The target is a bacterial VRR-NUC domain-containing protein, possibly a single domain of it: MAKLHSDLVQKSIKYLNSLPKSNFFPYSPGPYGRRAVSDIVGCYRSRFVAVEIKIGKDTLSSLQKRFIRKAQEADGFGRACWSIEEVRQFVKDINTKLEPTTAFRLST

The starting binder is a nanobody, numbered sequentially rather than by an antibody scheme: QVQLVESGGGLVQPRGSLRLSCAASGFISDIFFMSWYRQAPGKEREMVSTIIIGLDFANYSDSVKGRFTISRDNAKNTVYLHMNSLKPEDTAVYYCNALAPGNEPWGQGTQVTVSS

The site combines a target helix bearing Arg66, Phe67, Arg69, Lys70 and Ala74 with strands bearing Phe25, Val41, Cys43 and Phe48, flanked by loops. The binder's CDR2 covers the strands, while CDR1, CDR3 and two framework residues meet the helix. All structures and binding outcomes here are computed predictions, not measurements.

Round 1 introduces Ala58Thr/Gly102Tyr, and predicted affinity is essentially unchanged. Binder position 58 makes no lasting contact either way, and Tyr102 gains a hydrogen bond to target Arg35 without net benefit. The starting design remains the incumbent, the best so far and the basis of each round until something surpasses it.

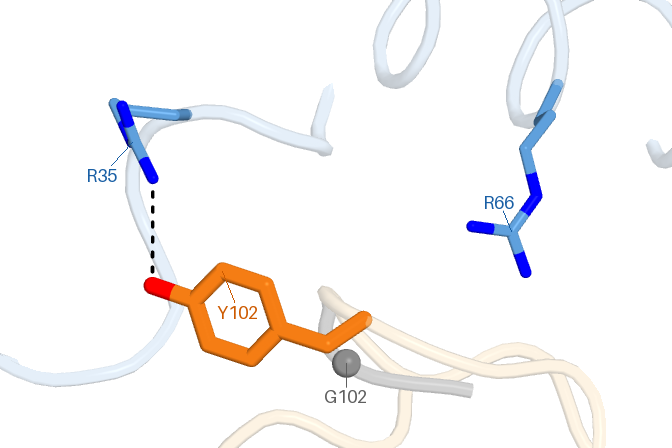
Gly102Tyr with target Arg35 and Arg66; the old side chain is gray, the new one orange and target residues blue. Each close-up shows one of several predicted models, with close polar atoms joined by dashes; a bond that most other predictions lack is treated as absent in the text.

Round 2 tries Phe33Trp/Ile53Val, and the modelled interaction gets much weaker. Binder Phe33 sits among target Phe48, Phe67, Lys70 and Ala71, whereas Ile53 has no regular partner. The variant cannot be placed reliably, but the original contacts cast suspicion on the larger ring.

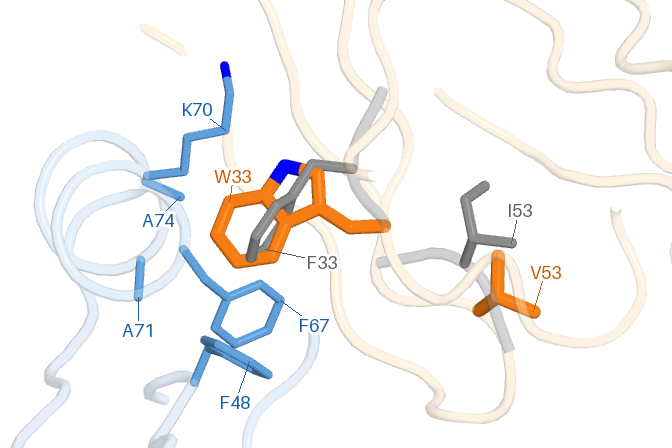
Phe33Trp/Ile53Val with target Phe48, Phe67, Lys70 and Ala71.

With Ser35Thr/Asn103Thr in round 3, predicted affinity falls sharply. Binder Ser35 and Asn103 only graze target Lys70 and Arg66, respectively. Such light contacts do not explain the loss, and the variant yields no dependable complex.

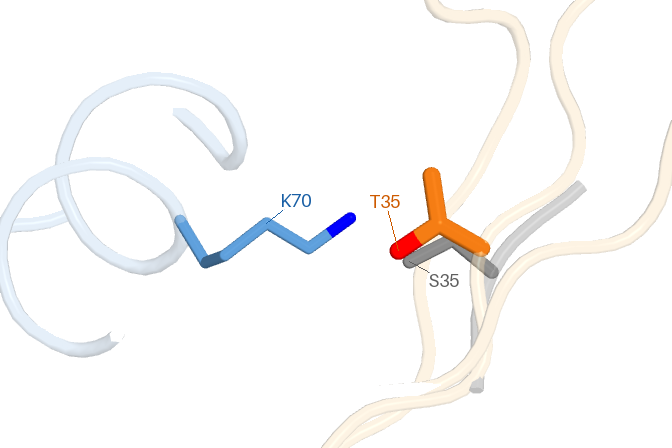
Ser35Thr with target Lys70.

Round 4 tests Phe33Trp alone, and predicted affinity decreases greatly. No reliable binding arrangement emerges, so this mutation could account for round 2 by itself. The double ring of tryptophan is probably too large for the space beside target Phe67 and Ala71.

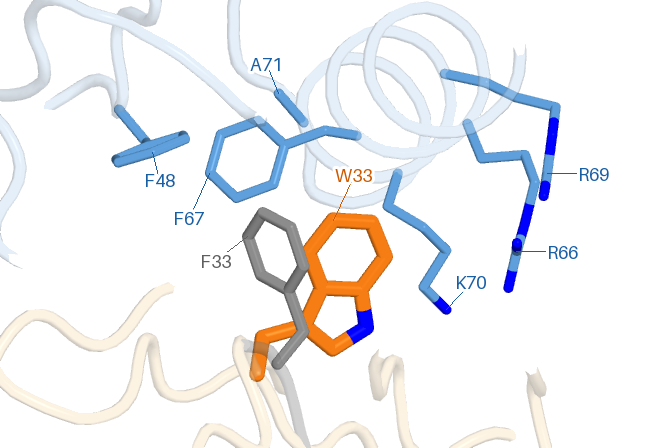
Phe33Trp, superimposed on the earlier pose, with target Phe48, Phe67, Lys70 and Ala71.

In round 5, Ile53Leu/Ala100Ser weakens the modelled interaction. Binder Ile53 has no consistent contact, and Ala100 in CDR3 bonds to target Arg66 through its backbone, as serine could too in principle. With the variant's placement uncertain, the cause is unresolved.

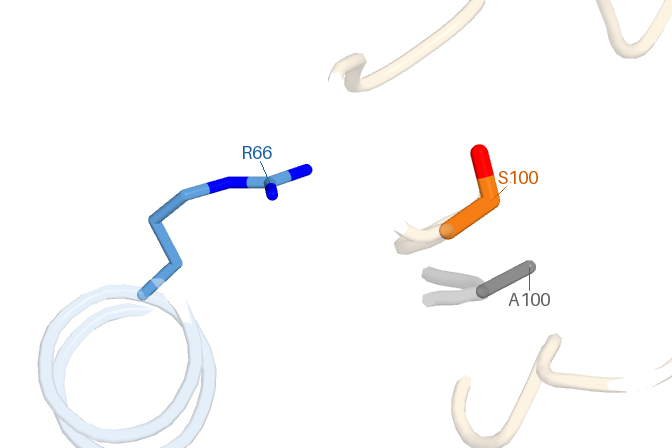
Ala100Ser with target Arg66.

Round 6 brings Phe32Ile/Phe33Leu, and predicted affinity stays about level. In CDR1, Ile32 keeps target Tyr27 and Phe67 while exchanging Val37 for Leu63. Binder Leu33 holds target Phe67 and Lys70 but loses Phe48 and Ala71. Smaller hydrophobic side chains appear tolerable as a pair, though they do not displace the incumbent.

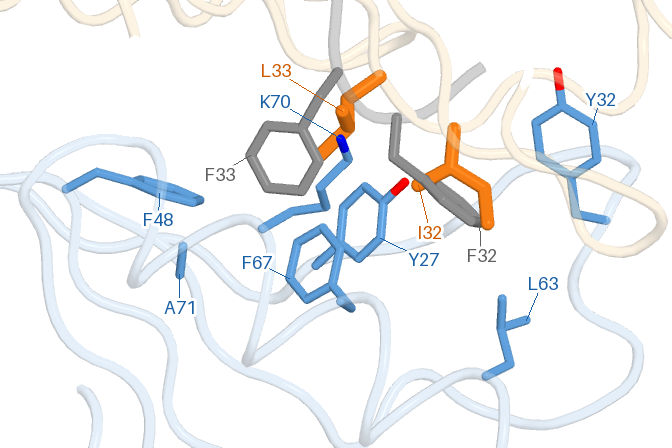
Phe32Ile/Phe33Leu with target Tyr27, Leu63, Phe67 and Lys70.

Phe57Gly/Pro101Glu, in round 7, makes the modelled interaction far weaker. Glycine removes the ring that rests on target Cys43, Arg47 and Phe48, while glutamate replaces a proline whose backbone bonds to target Arg66. Lost packing is a plausible cause, but the mutations are not separated and the new complex is uncertain.

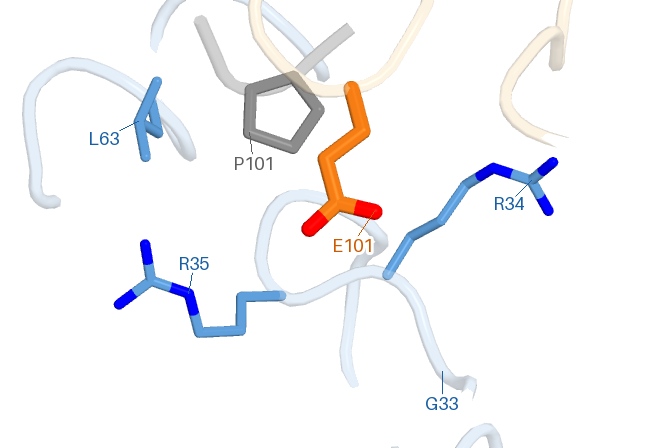
Pro101Glu with target Arg34, Arg35 and Leu63.

Round 8 combines Pro101Ser/Gly102Tyr, and predicted affinity increases. Binder position 101 trades its backbone bond to target Arg66 for a light touch on Leu63, and Tyr102 finds no stable partner. Binder Phe32 now also reaches Leu63, so the CDR3 changes may act indirectly by letting CDR1 settle. Neither can be credited alone, and both pass into the new incumbent.

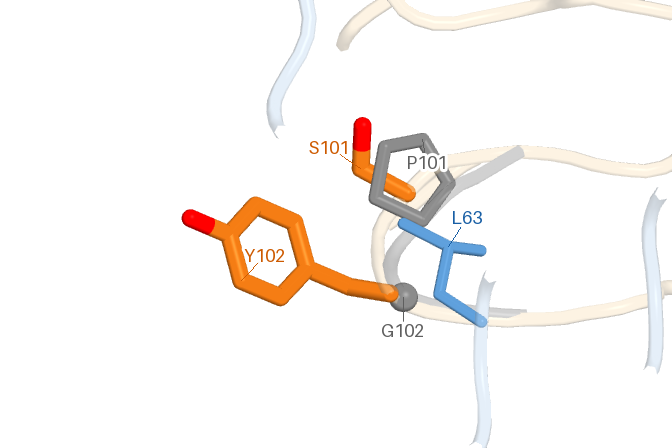
Pro101Ser/Gly102Tyr with target Leu63.

Round 9 applies Ser29Arg/Phe32Asn, and predicted affinity drops steeply. Binder Ser29 has no persistent contact in this incumbent, and arginine merely brushes target Tyr32, Gly33 and Arg34. Binder Asn32 keeps target Phe67 and bonds to the Arg35 backbone, but gives up Tyr27, Val37 and Leu63. The polar bond probably cannot repay that hydrophobic packing.

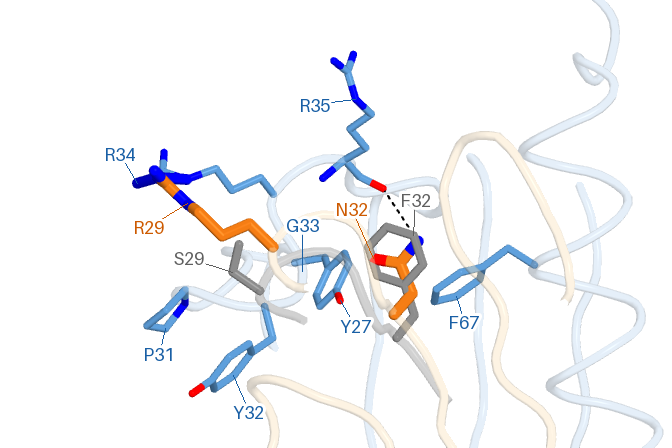
Ser29Arg/Phe32Asn with target Tyr27, Tyr32, Arg34, Arg35 and Phe67.

In round 10, Ser29Thr strengthens the modelled interaction. Threonine adds a methyl group to CDR1 yet only skims target Arg34, which suggests an indirect effect on how the binder sits. Target Phe48 now meets binder Thr50 instead of Phe33, and binder Asp62 no longer lies near the similarly charged target Asp75. Thr29 joins Ser101 and Tyr102 in the incumbent.

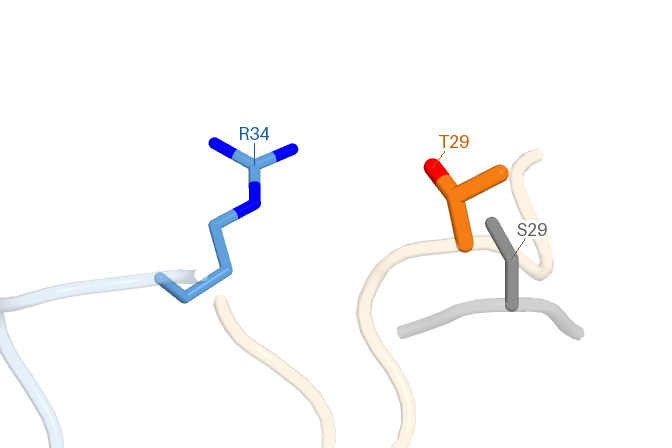
Ser29Thr with target Arg34.

Round 11 makes the mutation Phe32Asp, and predicted affinity decreases markedly. The incumbent's ring lies against target Tyr27, Pro29, Val37, Leu63 and Phe67. The variant has no trustworthy pose, probably because a short, charged side chain neither fills this nonpolar patch nor sheds its water easily.

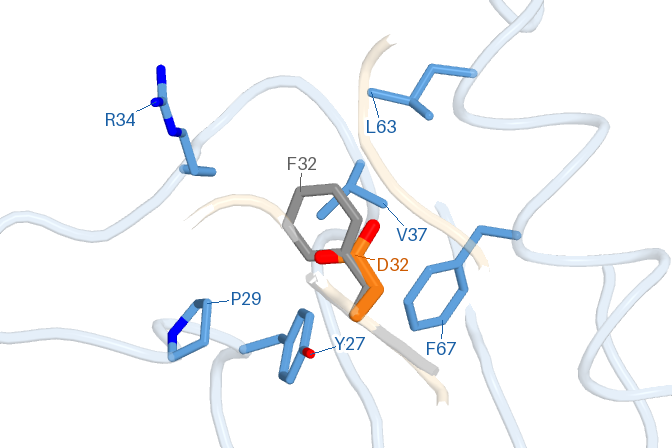
Phe32Asp, superimposed on the earlier pose, with target Tyr27, Pro29, Val37, Leu63 and Phe67.

Ser101Gly follows in round 12, and the modelled interaction becomes much weaker. Both residues touch the target only lightly. Although binder Tyr102 gains contacts with target Leu63 and Arg66, CDR2 loses ground: Thr50 leaves target Phe48, and Ile52 and Ile53 leave target Tyr27. Glycine may loosen CDR3 enough to alter the seating of the whole binder.

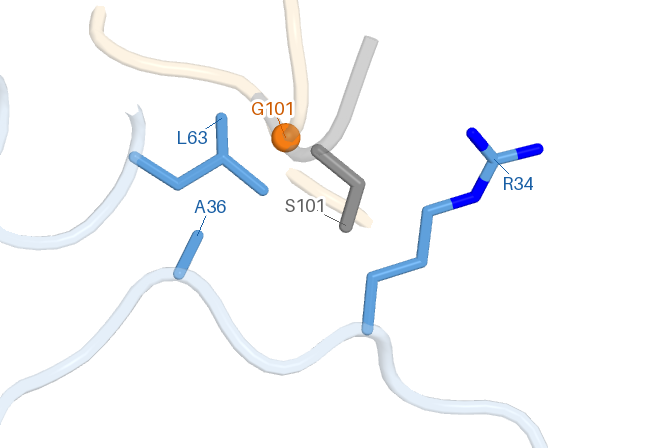
Ser101Gly with target Arg34, Ala36 and Leu63.

Round 13 pairs Phe57Tyr/Leu99Phe, giving a large decrease in predicted affinity. Binder Tyr57 keeps target Cys43 but loses Ser46, Arg47 and Phe48. Binder Phe99 retains leucine's contacts with target Arg66, Phe67 and Lys70 and adds Ala36. The binder shifts, perhaps to accommodate the added hydroxyl, the added ring or both.

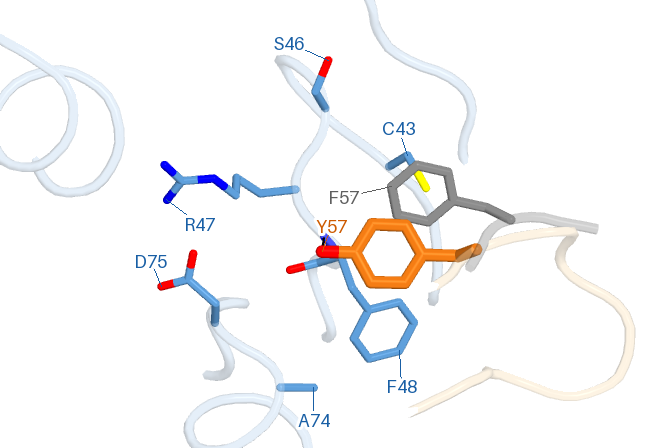
Phe57Tyr with target Cys43, Ser46, Arg47 and Phe48.

With Phe33Arg in round 14, the modelled interaction weakens severely. A long, charged side chain replaces the ring beside target Phe67, Lys70 and Ala71, and no credible complex results. Burying a positive charge next to that lysine is likely to be costly.

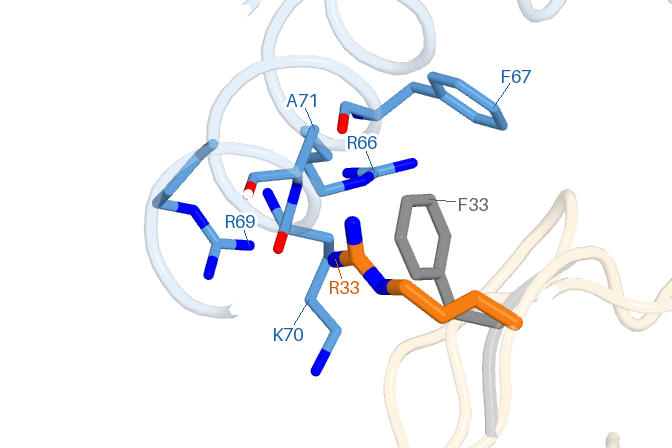
Phe33Arg, superimposed on the earlier pose, with target Phe67, Lys70 and Ala71.

Round 15 introduces Asp30Asn/Phe57Ser, and predicted affinity is far lower. Binder position 30 swaps a faint contact with target Arg34 for one with Tyr27. Binder Ser57 abandons the strand surface and just reaches target Ala74 as the pose moves. This agrees with a need for the phenyl ring, although the mutation is again not isolated.

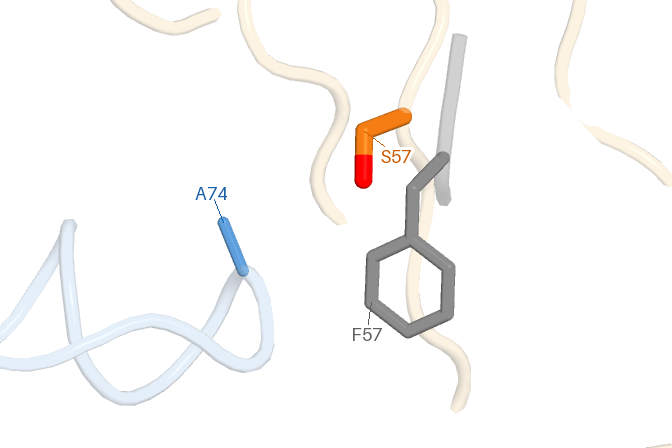
Phe57Ser with target Ala74, the old binder superimposed on the new pose.

In round 16, Asp30Tyr/Ile53Trp greatly weakens the modelled interaction. Binder Tyr30 loses the aspartate's marginal contact with target Arg34, while Trp53 preserves the backbone hydrogen bond to target Tyr27. Lost charge attraction or added bulk might matter, but the contacts do not explain so large an effect.

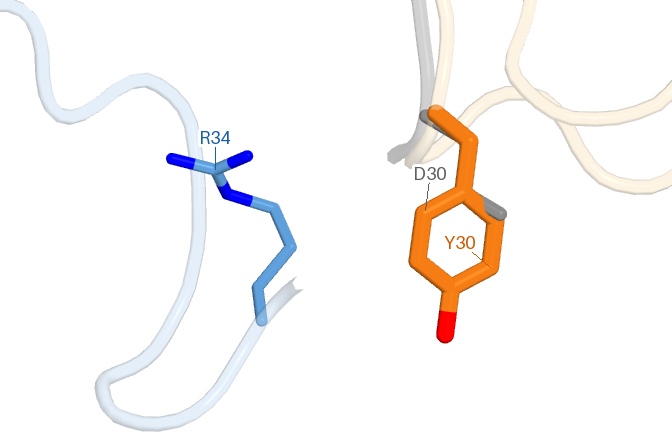
Asp30Tyr with target Arg34.

Round 17 tries Leu55Phe/Leu99Tyr, and predicted affinity decreases sharply. Binder Phe55 keeps target Phe25, Val41 and Gly42 but loses Phe48. Binder Tyr99 leaves target Arg66, meets Arg35 and bonds to the Ala36 backbone. CDR2 also loses contacts with target Tyr27, suggesting that the larger side chains disturb the fit around them.

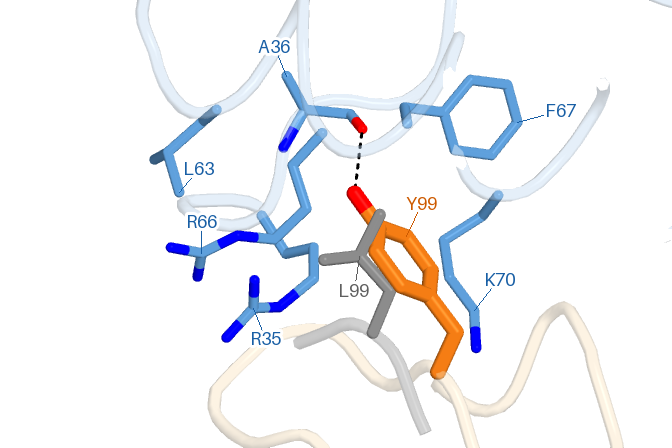
Leu99Tyr with target Arg35, Ala36, Arg66, Phe67 and Lys70.

Ile51Leu, in round 18, leaves the modelled interaction much weaker. Binder Ile51 has only a slight contact with target Phe48, and leucine loses it. Binder Thr50 and Asn59 also part from Phe48, and binder Ile52 from target Tyr27. The branching of isoleucine may help hold CDR2 in the shape its neighbours need.

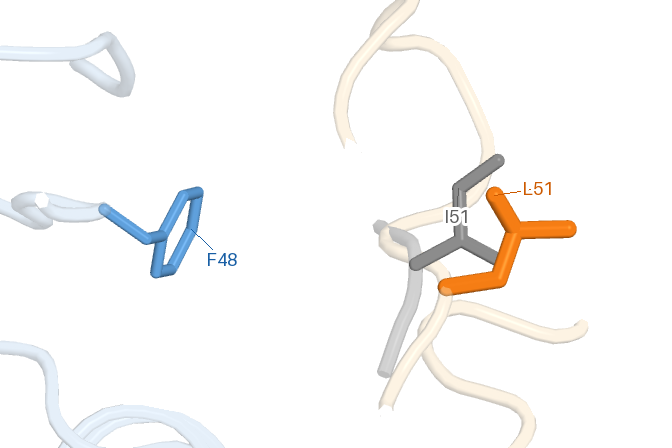
Ile51Leu with target Phe48.

Round 19 tests Phe33Tyr/Ala58Tyr, and predicted affinity falls a long way. One mutation adds a hydroxyl beside target Phe67 and Ala71, and the other puts a large ring where alanine grazes target Phe48. Either could crowd the interface, but the variant's pose is too uncertain to tell.

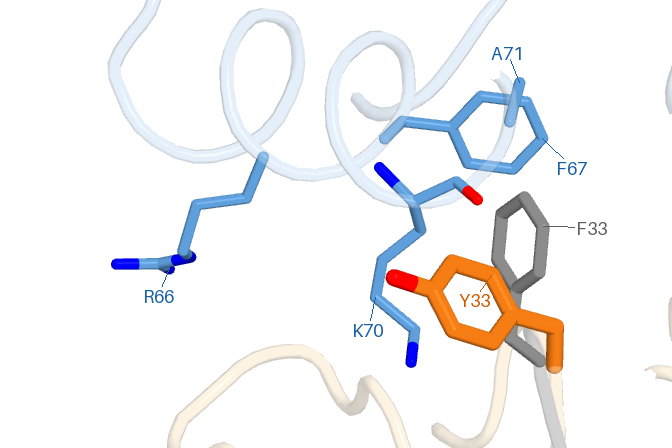
Phe33Tyr, superimposed on the earlier pose, with target Phe67, Lys70 and Ala71.

The best design overall is the incumbent from round 10, Ser29Thr/Pro101Ser/Gly102Tyr. Its predicted affinity is far above that of the starting nanobody, and its interface is modelled with moderate confidence.

Its sequence is: QVQLVESGGGLVQPRGSLRLSCAASGFITDIFFMSWYRQAPGKEREMVSTIIIGLDFANYSDSVKGRFTISRDNAKNTVYLHMNSLKPEDTAVYYCNALASYNEPWGQGTQVTVSS

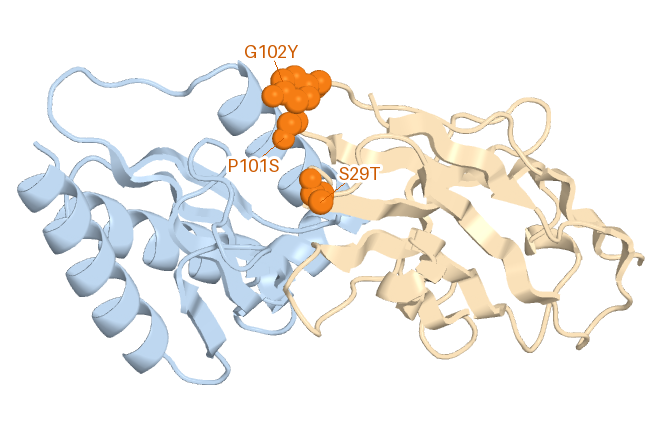
The final complex, with the target pale blue, the binder pale orange and side chains that differ from the start as orange spheres.

For this target, the predictions favor a closely fitted hydrophobic centre. Binder Phe32 and Phe33 flank target Phe67, with isoleucine and leucine tolerated as a pair in the starting design. Binder Ile52, Leu55 and Phe57 cover the surface around target Phe48, and binder Leu99 lies on the helix. Polar contacts, untested by mutation, complete the interface: binder Tyr37 and Asn97 hydrogen bond to target Lys70, and binder Glu104 forms a salt bridge with target Arg69.

At the margins, the predictions favor Thr29, Ile51, and Ser101 together with Tyr102, binder residues that seem to act by positioning others. They disfavor charge at binder positions 32 and 33, tryptophan at 33, leucine at 51 and glycine at 101. On the less direct evidence of paired mutations, they also disfavor replacing Phe57 or enlarging Leu55 and Leu99 into aromatics.